# Side-chain substitutions in a nanobody against a DapH/DapD/GlmU-related protein

The target is a DapH/DapD/GlmU-related protein from Bacteroidales.

Target sequence: MKLGEGVQINDNVHIAAGQLVEIGNHVLIASRVFISDINHGNFREREIFDLSVSPEKQALFFDPVRIEDNVWIGESVCILPGVTIGKHSVVGALSCVTKSIPPYSIAVGNPARVIKQYNFQTCSWERV

Starting nanobody, numbered sequentially along the chain: QVKLQESGGGLVQPGGSLRLSCASSVPISGFFDLGWYRQAPGKQRELVAGIIVFSELIYADSVKGRFTISRDDAKNTVFLQMNSLTTEDTAVYYCNAAAVEGEEFLEYWGQGTQVTVSS

Folding the sequences together gives this model.
């Protein structure tokens, strides 16, 4: 696990780093956030997931998680393996992030979806 | 509900200075965006200065080097220091803040304060 400068990690945060969880500078992680780069079995690579084996006995696979600079992660957010959260983005409370989030974005929900992106031409958060 | 109240506007000579304040009824540390916008008669509202996602400072090209946005979290107040004012700065200035609550993007606006630059 790698942490940048000025990172705030609040109460009851759980980071399960099997290979790499990298957190940039000035990231705020609110309470009860879960971050993991660990999978039991590998559905994404079309490798064999053995259905005759219980989930806890599947082989472990790792997909690095990256949280870039100046990200705000709301309370009770889950961040799943392989996700990159782009710089200057906000993840709303109670969201489950299953896919990477672009920079300058606001994402909410389960599964999380981008609802706004910052437009530097209009200097405003615009609906996606 | 959240209320934003601007103050510090008024009539000023060209080359003069003003400091605008925006008081929030709730802690400003809960907003991920804070900003000042302005609207001149017959024109669209435009960004003047912003603090986006806590810390990135953004200024309109027309005010760079002359205006400074700042915040005082202990006083729940956002400021705009305006120096070297010109008649083109004449507008109503609005305070703006943004938050996420649940799955909703929420924006708050003040009522505005008039700035008039005239000899």
């Amino acid at each position: 696990m790698k942490l940048g400068e000025g990172v705030q990690i609040n109460d009851n945060v759980h980071i399960a780093a099997g290979q790499l969880v990298e957190i940039g500078n000035h990231v705020l992680i609110a309470s009860r956030v879960f971050i993991s780069d660990i999978n039991h079995g590998n559905f994404r690579e079309r490798e064999i997931f053995d259905l005759s084996v219980s989930p806890e006995k599947q082989a472990l696979f790792f997909d690095p998680v990256r949280i870039e600079d100046n990200v705000w992660i709301g309370e009770s957010v889950c961040i799943l393996p392989g996700v990159t959260i782009g710089k200057h983005s906000v993840v709303g409370a109670l969201s489950c992030v299953t896919k990477s989030i672009p920079p300058y974005s606001i994402a909410v929900g389960n599964p999380a979806r981008v609802i706004k992106q910052y437009n530097f031409q209009t200097c405003s958060w615009e609906r996606v | 509900q959240v209320k934003l109240q601007e103050s510090g506007g008024g009539l000023v000579q060209p080359g003069g200075s003003l400091r605008l304040s925006c008081a929030s009824s709730v802690p400003i540390s809960g907003f991920f965006d804070l900003g000042w916008y302005r609207q001149a008669p017959g024109k669209q509202r435009e960004l003047v200065a912003g603090i986006i996602v806590f810390s990135e400072l953004i200024y309109a090209d027309s005010v760079k080097g002359r205006f400074t946005i700042s915040r005082d979290d202990a006083k729940n107040t956002v400021f705009l220091q305006m120096n070297s004012l010109t008649t083109e700065d004449t507008a109503v200035y609005y305070c703006n803040a943004a938050a996420v609550e649940g799955e909703e993007f929420l924006e708050y606006w003040g009522q505005g304060t008039q700035v008039t630059v005239s000899s």

All structures here are computed, and every statement about binding is a prediction from a modeled interface, not a measurement.

1. With p.Phe32Leu in CDR1, predicted binding is much weaker than for the starting design, which remains the template. Phe32 rests against the target's Trp72, Val90, Ile106 and Trp125, whereas the variant has no reliable modeled position. Leucine is also hydrophobic, but it probably cannot fill this patch as a broad, flat ring does.

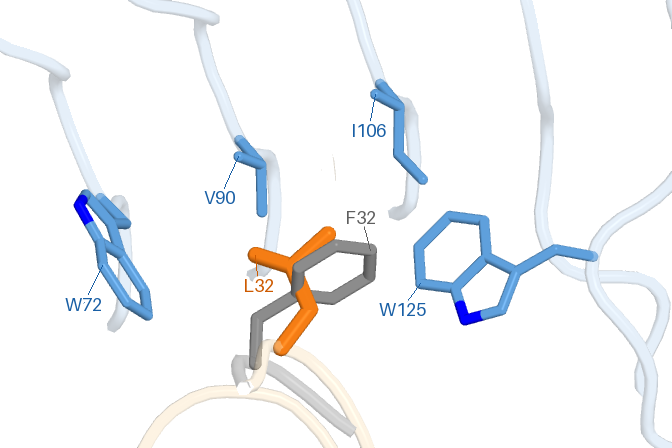
p.Phe32Leu overlaid on the template's pose by target Trp72, Val90, Ile106 and Trp125, with the old side chain gray, the new one orange and target residues blue. Throughout, dashed lines are the polar contacts of just the one model drawn; a bond that most other predictions lack is treated as absent in the text.

2. The CDR3 pair p.Gly102Ser/p.Phe105Leu sends computed binding sharply down. Gly102 only grazes the target, while Phe105 lies against its Ile106, Lys116 and Trp125. The variant cannot be placed with confidence, so lost glycine flexibility and altered packing are both possible causes.

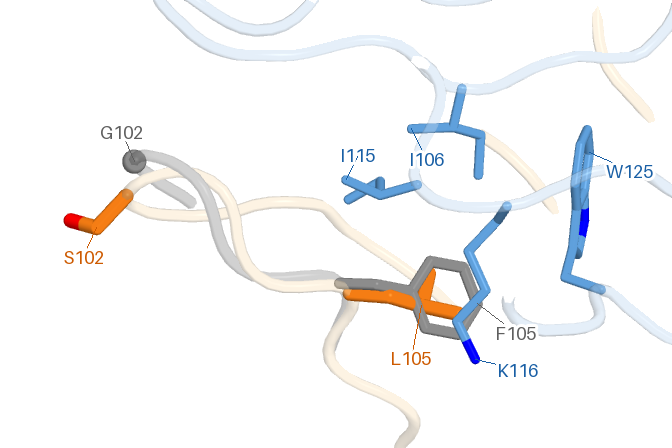
p.Gly102Ser/p.Phe105Leu overlaid on the template's pose, with target Ile106, Ile115, Lys116 and Trp125.

3. Also in CDR3, p.Glu103Thr/p.Phe105Tyr is predicted to weaken binding. Glu103 forms a salt bridge with target Arg113 and leans on Val108 and Gly109. Threonine is short and uncharged, and tyrosine brings a hydroxyl to a largely nonpolar contact. Either could explain why the docking becomes uncertain.

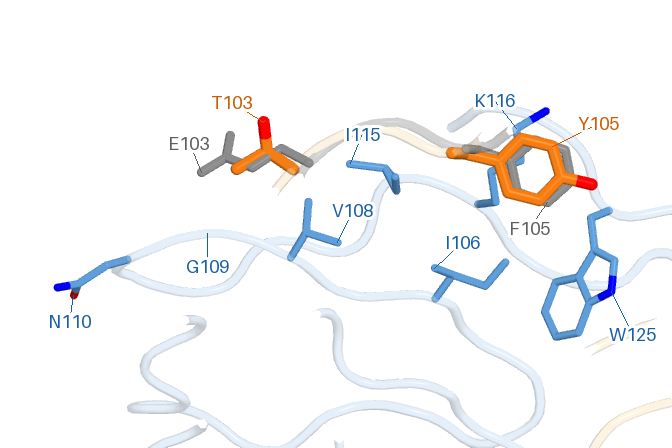
p.Glu103Thr/p.Phe105Tyr near target Ile106, Val108, Gly109, Lys116 and Trp125.

4. The variant p.Asp33Asn/p.Glu103Pro is inferior by the score and has no dependable pose. Asp33, in CDR1, hydrogen-bonds to target Trp125, and asparagine might do so less well. Proline constrains CDR3 and cannot pair with target Arg113. Losing that salt bridge is common to this variant and the previous one, though it is never tested alone.

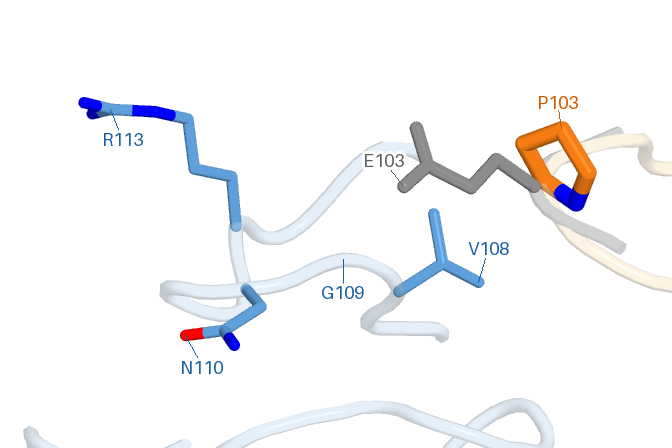
p.Glu103Pro beside target Val108, Gly109, Asn110 and Arg113.

5. For p.Ser55Thr in CDR2, predicted binding is essentially unchanged. Serine hydrogen-bonds to target Asn70, while threonine keeps a hydroxyl but only brushes target His26 here. The missing bond has no clear cost, and the starting design stays the template.

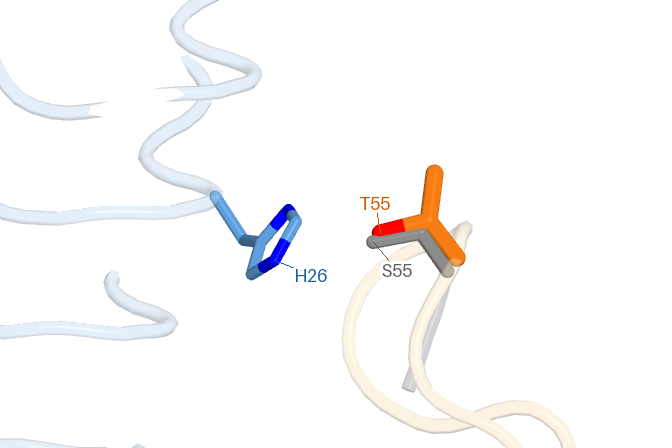
p.Ser55Thr near target His26, with the old binder overlaid on the new pose.

6. Next door, p.Phe54Leu makes predicted binding much stronger. Phenylalanine contacts target Leu28 and Trp72; leucine keeps both and adds Asn70. A more flexible, nonaromatic side chain seems to fit better where these strand and loop residues meet. Leu54 joins the template.

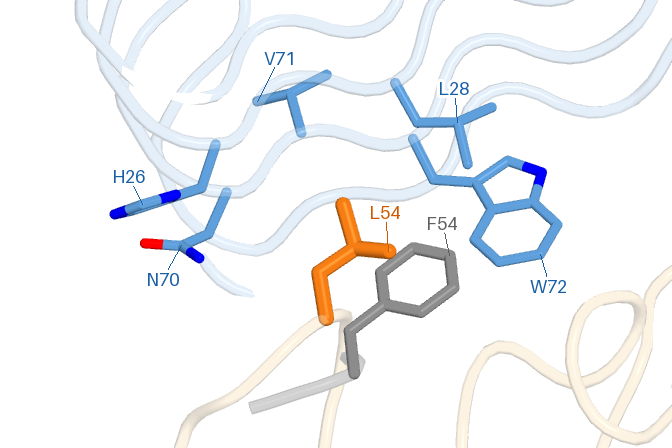
p.Phe54Leu among target His26, Leu28, Asn70, Val71 and Trp72.

7. In CDR3, p.Ala98Asn is predicted to be tolerated, with no real gain. Alanine has no consistent target contact, and asparagine only just reaches target Trp125. Elsewhere, the binder's Ile52 loses touch with target Tyr104. The substitution is not kept.

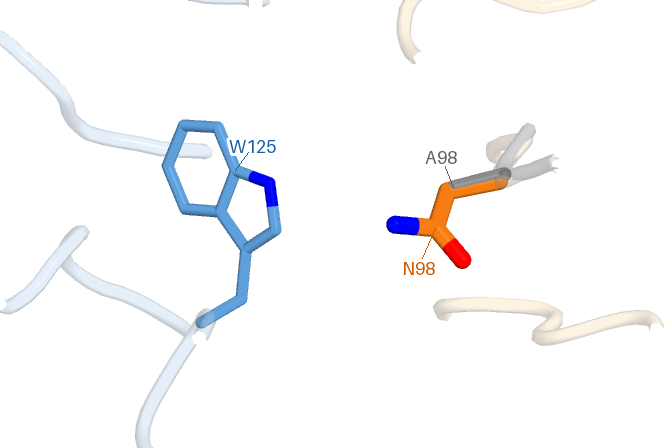
p.Ala98Asn beside target Trp125.

8. Computed binding falls steeply with p.Val53Lys/p.Glu56Asn in CDR2, and no convincing pose remains. Val53 nestles against target His88, Val90 and Trp125, with a backbone hydrogen bond to His88. Glu56 hydrogen-bonds to target His88 and Tyr104. Lysine would put a charge in a mostly nonpolar spot, and the shorter, neutral asparagine may miss glutamate's partners.

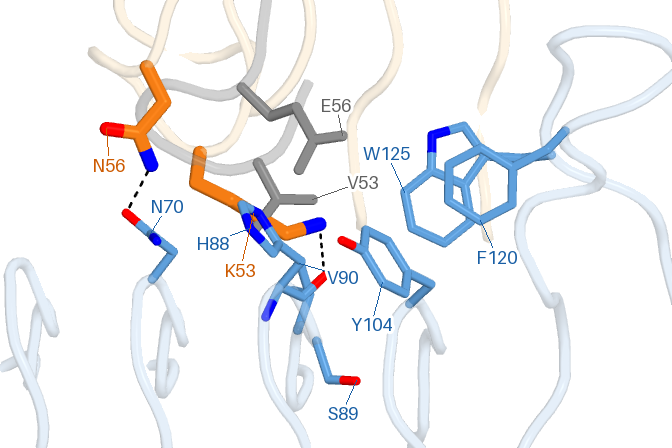
p.Val53Lys/p.Glu56Asn near target His88, Val90, Tyr104 and Trp125.

9. The combination p.Phe31Trp/p.Val53Gly is predicted to be highly damaging. Phe31, in CDR1, only skims target Trp72, and a larger ring may not fit there. Glycine removes the side chain that Val53 sets against target His88, Val90 and Trp125. That gap is a plausible cause, but the unreliable pose leaves it unconfirmed.

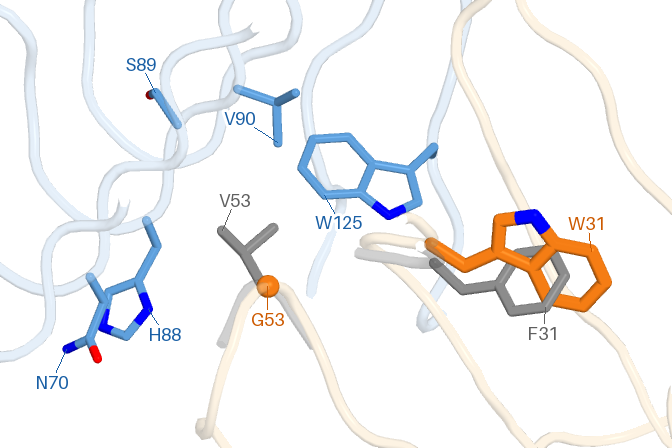
p.Phe31Trp/p.Val53Gly, with target His88, Val90 and Trp125 among the residues drawn.

10. With p.Ser29Tyr/p.Glu56Leu, predicted binding is far weaker and the binder's placement is uncertain. Ser29, in CDR1, makes only glancing contact with target Trp72, so tyrosine adds bulk at the rim. Leucine cannot make Glu56's hydrogen bonds to target His88 and Tyr104. Together with variant 8, this suggests that glutamate matters, although both carry a second substitution.

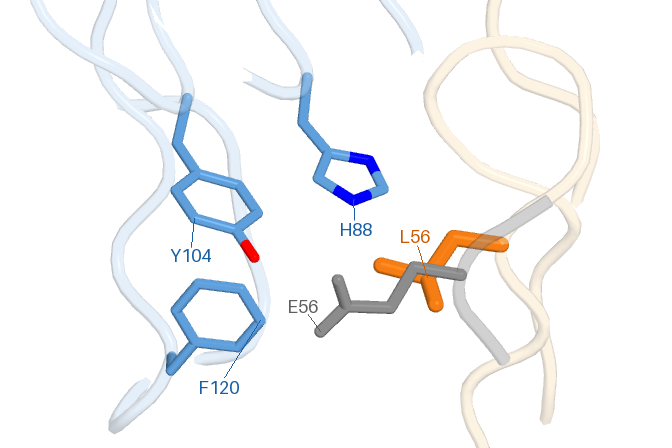
p.Glu56Leu beside target His88, Tyr104 and Phe120.

11. The variant p.Phe32Asp/p.Gly102Phe is far inferior by the score, with no settled pose. Aspartate replaces the ring that covers target Trp72, Val90, Ile106 and Trp125, and burying a charge there should be costly. Phenylalanine could also crowd CDR3, where Gly102 just brushes target Val108.

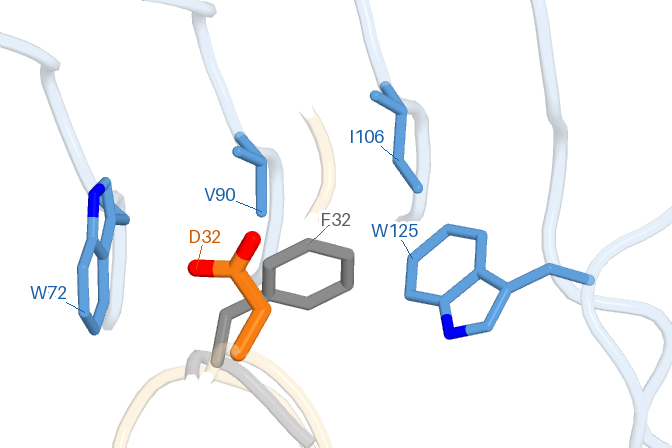
p.Phe32Asp overlaid on the template's pose, with target Trp72, Val90, Ile106 and Trp125.

12. Computed binding goes up with p.Ser55Thr/p.Phe105Val, and both substitutions enter the template. Thr55 now keeps serine's hydrogen bond to target Asn70 and also rests on His26. Val105 holds target Ile106 and Lys116 but gives up Trp125. Elsewhere, the binder's Ile58 gains contact with target Tyr118, and its Asp33 stops packing against Trp125. Threonine alone was neutral, which points toward valine, but that test preceded Leu54, so the credit stays with the pair.

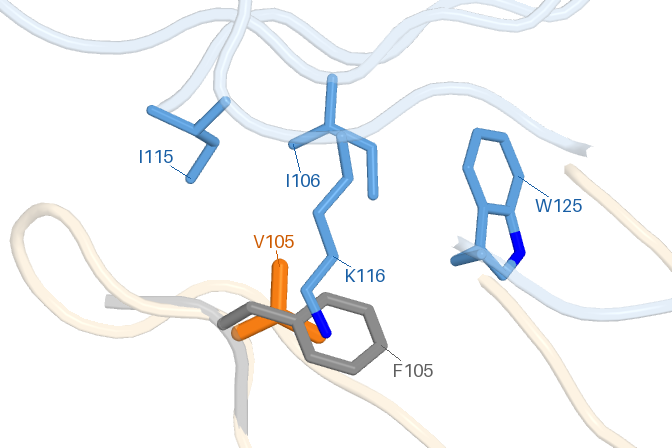
p.Phe105Val beside target Ile106, Ile115, Lys116 and Trp125.

13. The pair p.Gly30Asp/p.Ile52Thr is predicted to weaken binding greatly, and it yields no trustworthy pose. In the template, Gly30 of CDR1 lies at the edge of target Trp72, and Ile52 of CDR2 sits against target Tyr118 and Phe120. Threonine offers those rings less nonpolar surface, while aspartate adds charge and may restrict CDR1.

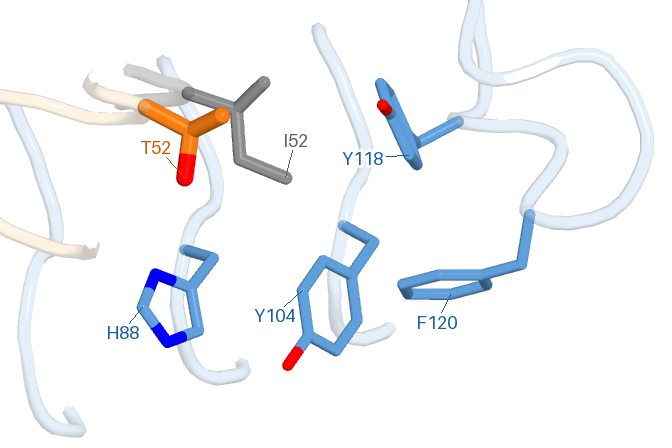
p.Ile52Thr among target His88, Tyr104, Tyr118 and Phe120.

14. For p.Leu54Arg/p.Val105Tyr, computed binding drops a long way. Arginine brings length and charge to Leu54's site on target Leu28, Asn70 and Trp72. Tyrosine puts a large ring with a polar tip where Val105 meets target Ile106 and Lys116. The resulting pose is too uncertain to show which is responsible.

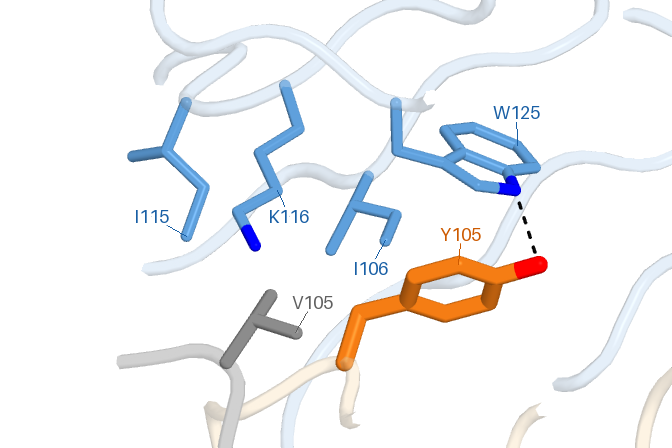
p.Val105Tyr near target Ile106, Ile115, Lys116 and Trp125.

15. Within CDR1, p.Ser29Gly/p.Phe32Arg leaves predicted binding much weaker, with no clear docking position. Ser29 has little contact with target Trp72 to lose, though glycine may loosen the loop. Arginine is the likelier cause, since it trades Phe32's ring for a charged group against target Trp72, Val90, Ile106 and Trp125.

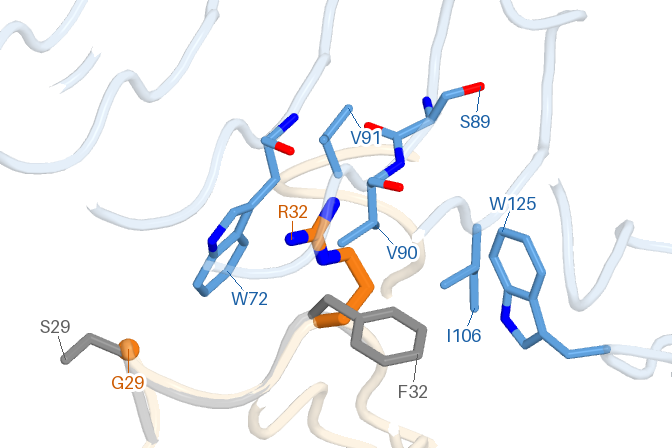
p.Ser29Gly/p.Phe32Arg overlaid on the template's pose, near target Trp72, Val90, Ile106 and Trp125.

16. In CDR2, p.Ile52Leu/p.Leu54Arg is predicted to strengthen binding, and this variant becomes the template. Leu52 keeps target Tyr118 and exchanges Phe120 for Tyr104 and Trp125. Arg54 leaves target Trp72 but retains Leu28 and Asn70, and it hydrogen-bonds to the backbone of His26. The binder's Thr55 also gains a backbone hydrogen bond to Asn70. Neither substitution can be credited alone. Still, arginine can evidently be accommodated, which shifts suspicion in variant 14 toward Tyr105.

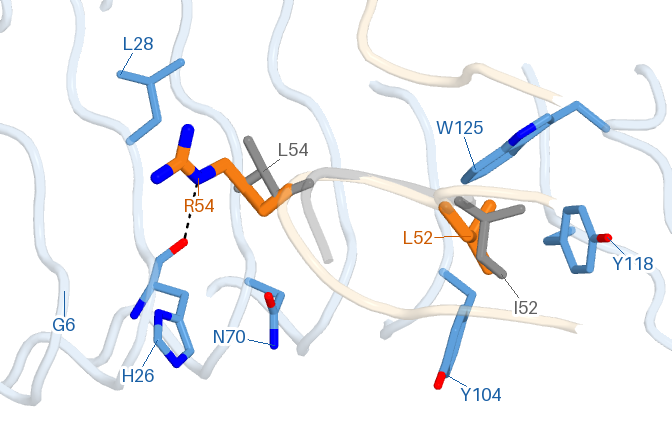
p.Ile52Leu/p.Leu54Arg with target His26, Leu28, Asn70, Tyr104, Tyr118 and Trp125.

17. Predicted binding is far weaker with p.Phe32Asp/p.Gly102Ile, which lacks a credible pose and is not kept. Aspartate again removes the ring from target Trp72, Val90, Ile106 and Trp125. Isoleucine adds a branched side chain where Gly102 grazes target Val108. Variant 1 suggests that losing Phe32 would be enough.

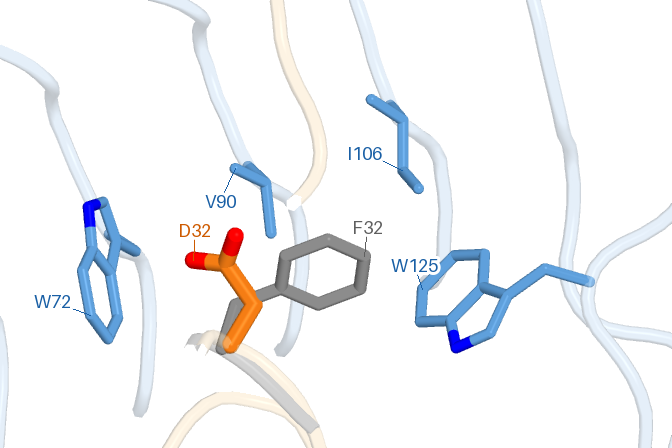
p.Phe32Asp overlaid on the template's pose, next to target Trp72, Val90, Ile106 and Trp125.

The best design is variant 16, which differs from the start by p.Ile52Leu/p.Phe54Arg/p.Ser55Thr/p.Phe105Val. Its interface is modeled with confidence, and its predicted binding is much stronger than that of the starting nanobody.

Final sequence: QVKLQESGGGLVQPGGSLRLSCASSVPISGFFDLGWYRQAPGKQRELVAGILVRTELIYADSVKGRFTISRDDAKNTVFLQMNSLTTEDTAVYYCNAAAVEGEEVLEYWGQGTQVTVSS

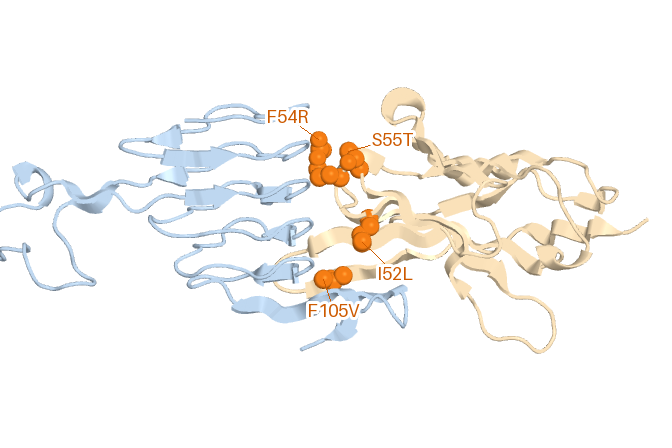
The whole final complex, with the target pale blue, the binder pale orange and the side chains that differ from the start as orange spheres.

Against this target, the predictions favor a hydrophobic center with polar contacts around it. In the binder, Phe32 covers target Trp72, Val90, Ile106 and Trp125, and even leucine falls well short there. Aliphatic side chains suit position 52, against the target's aromatic rings, and position 53, against its His88, Val90 and Trp125. Valine at 105 is enough to contact target Ile106 and Lys116. The binder's Leu47 and Ile58 extend the packing to target Cys123 and Tyr118.

At binder position 54, the predictions favor a flexible side chain that reaches target Leu28 and Asn70: leucine, or arginine when paired with Leu52. A small hydroxyl-bearing residue at 55 can hydrogen-bond to Asn70. The favored designs also keep three acidic residues: Asp33 for target Trp125, Glu56 for target His88 and Tyr104, and Glu103 for target Arg113.

The clearest thing to avoid is replacing Phe32. The predictions also disfavor variants with threonine at 52, lysine or glycine at 53, leucine or tyrosine at 105, replacements of the three acids, or changes at 29 to 31 and 102. These all come from paired substitutions, so their individual costs remain uncertain.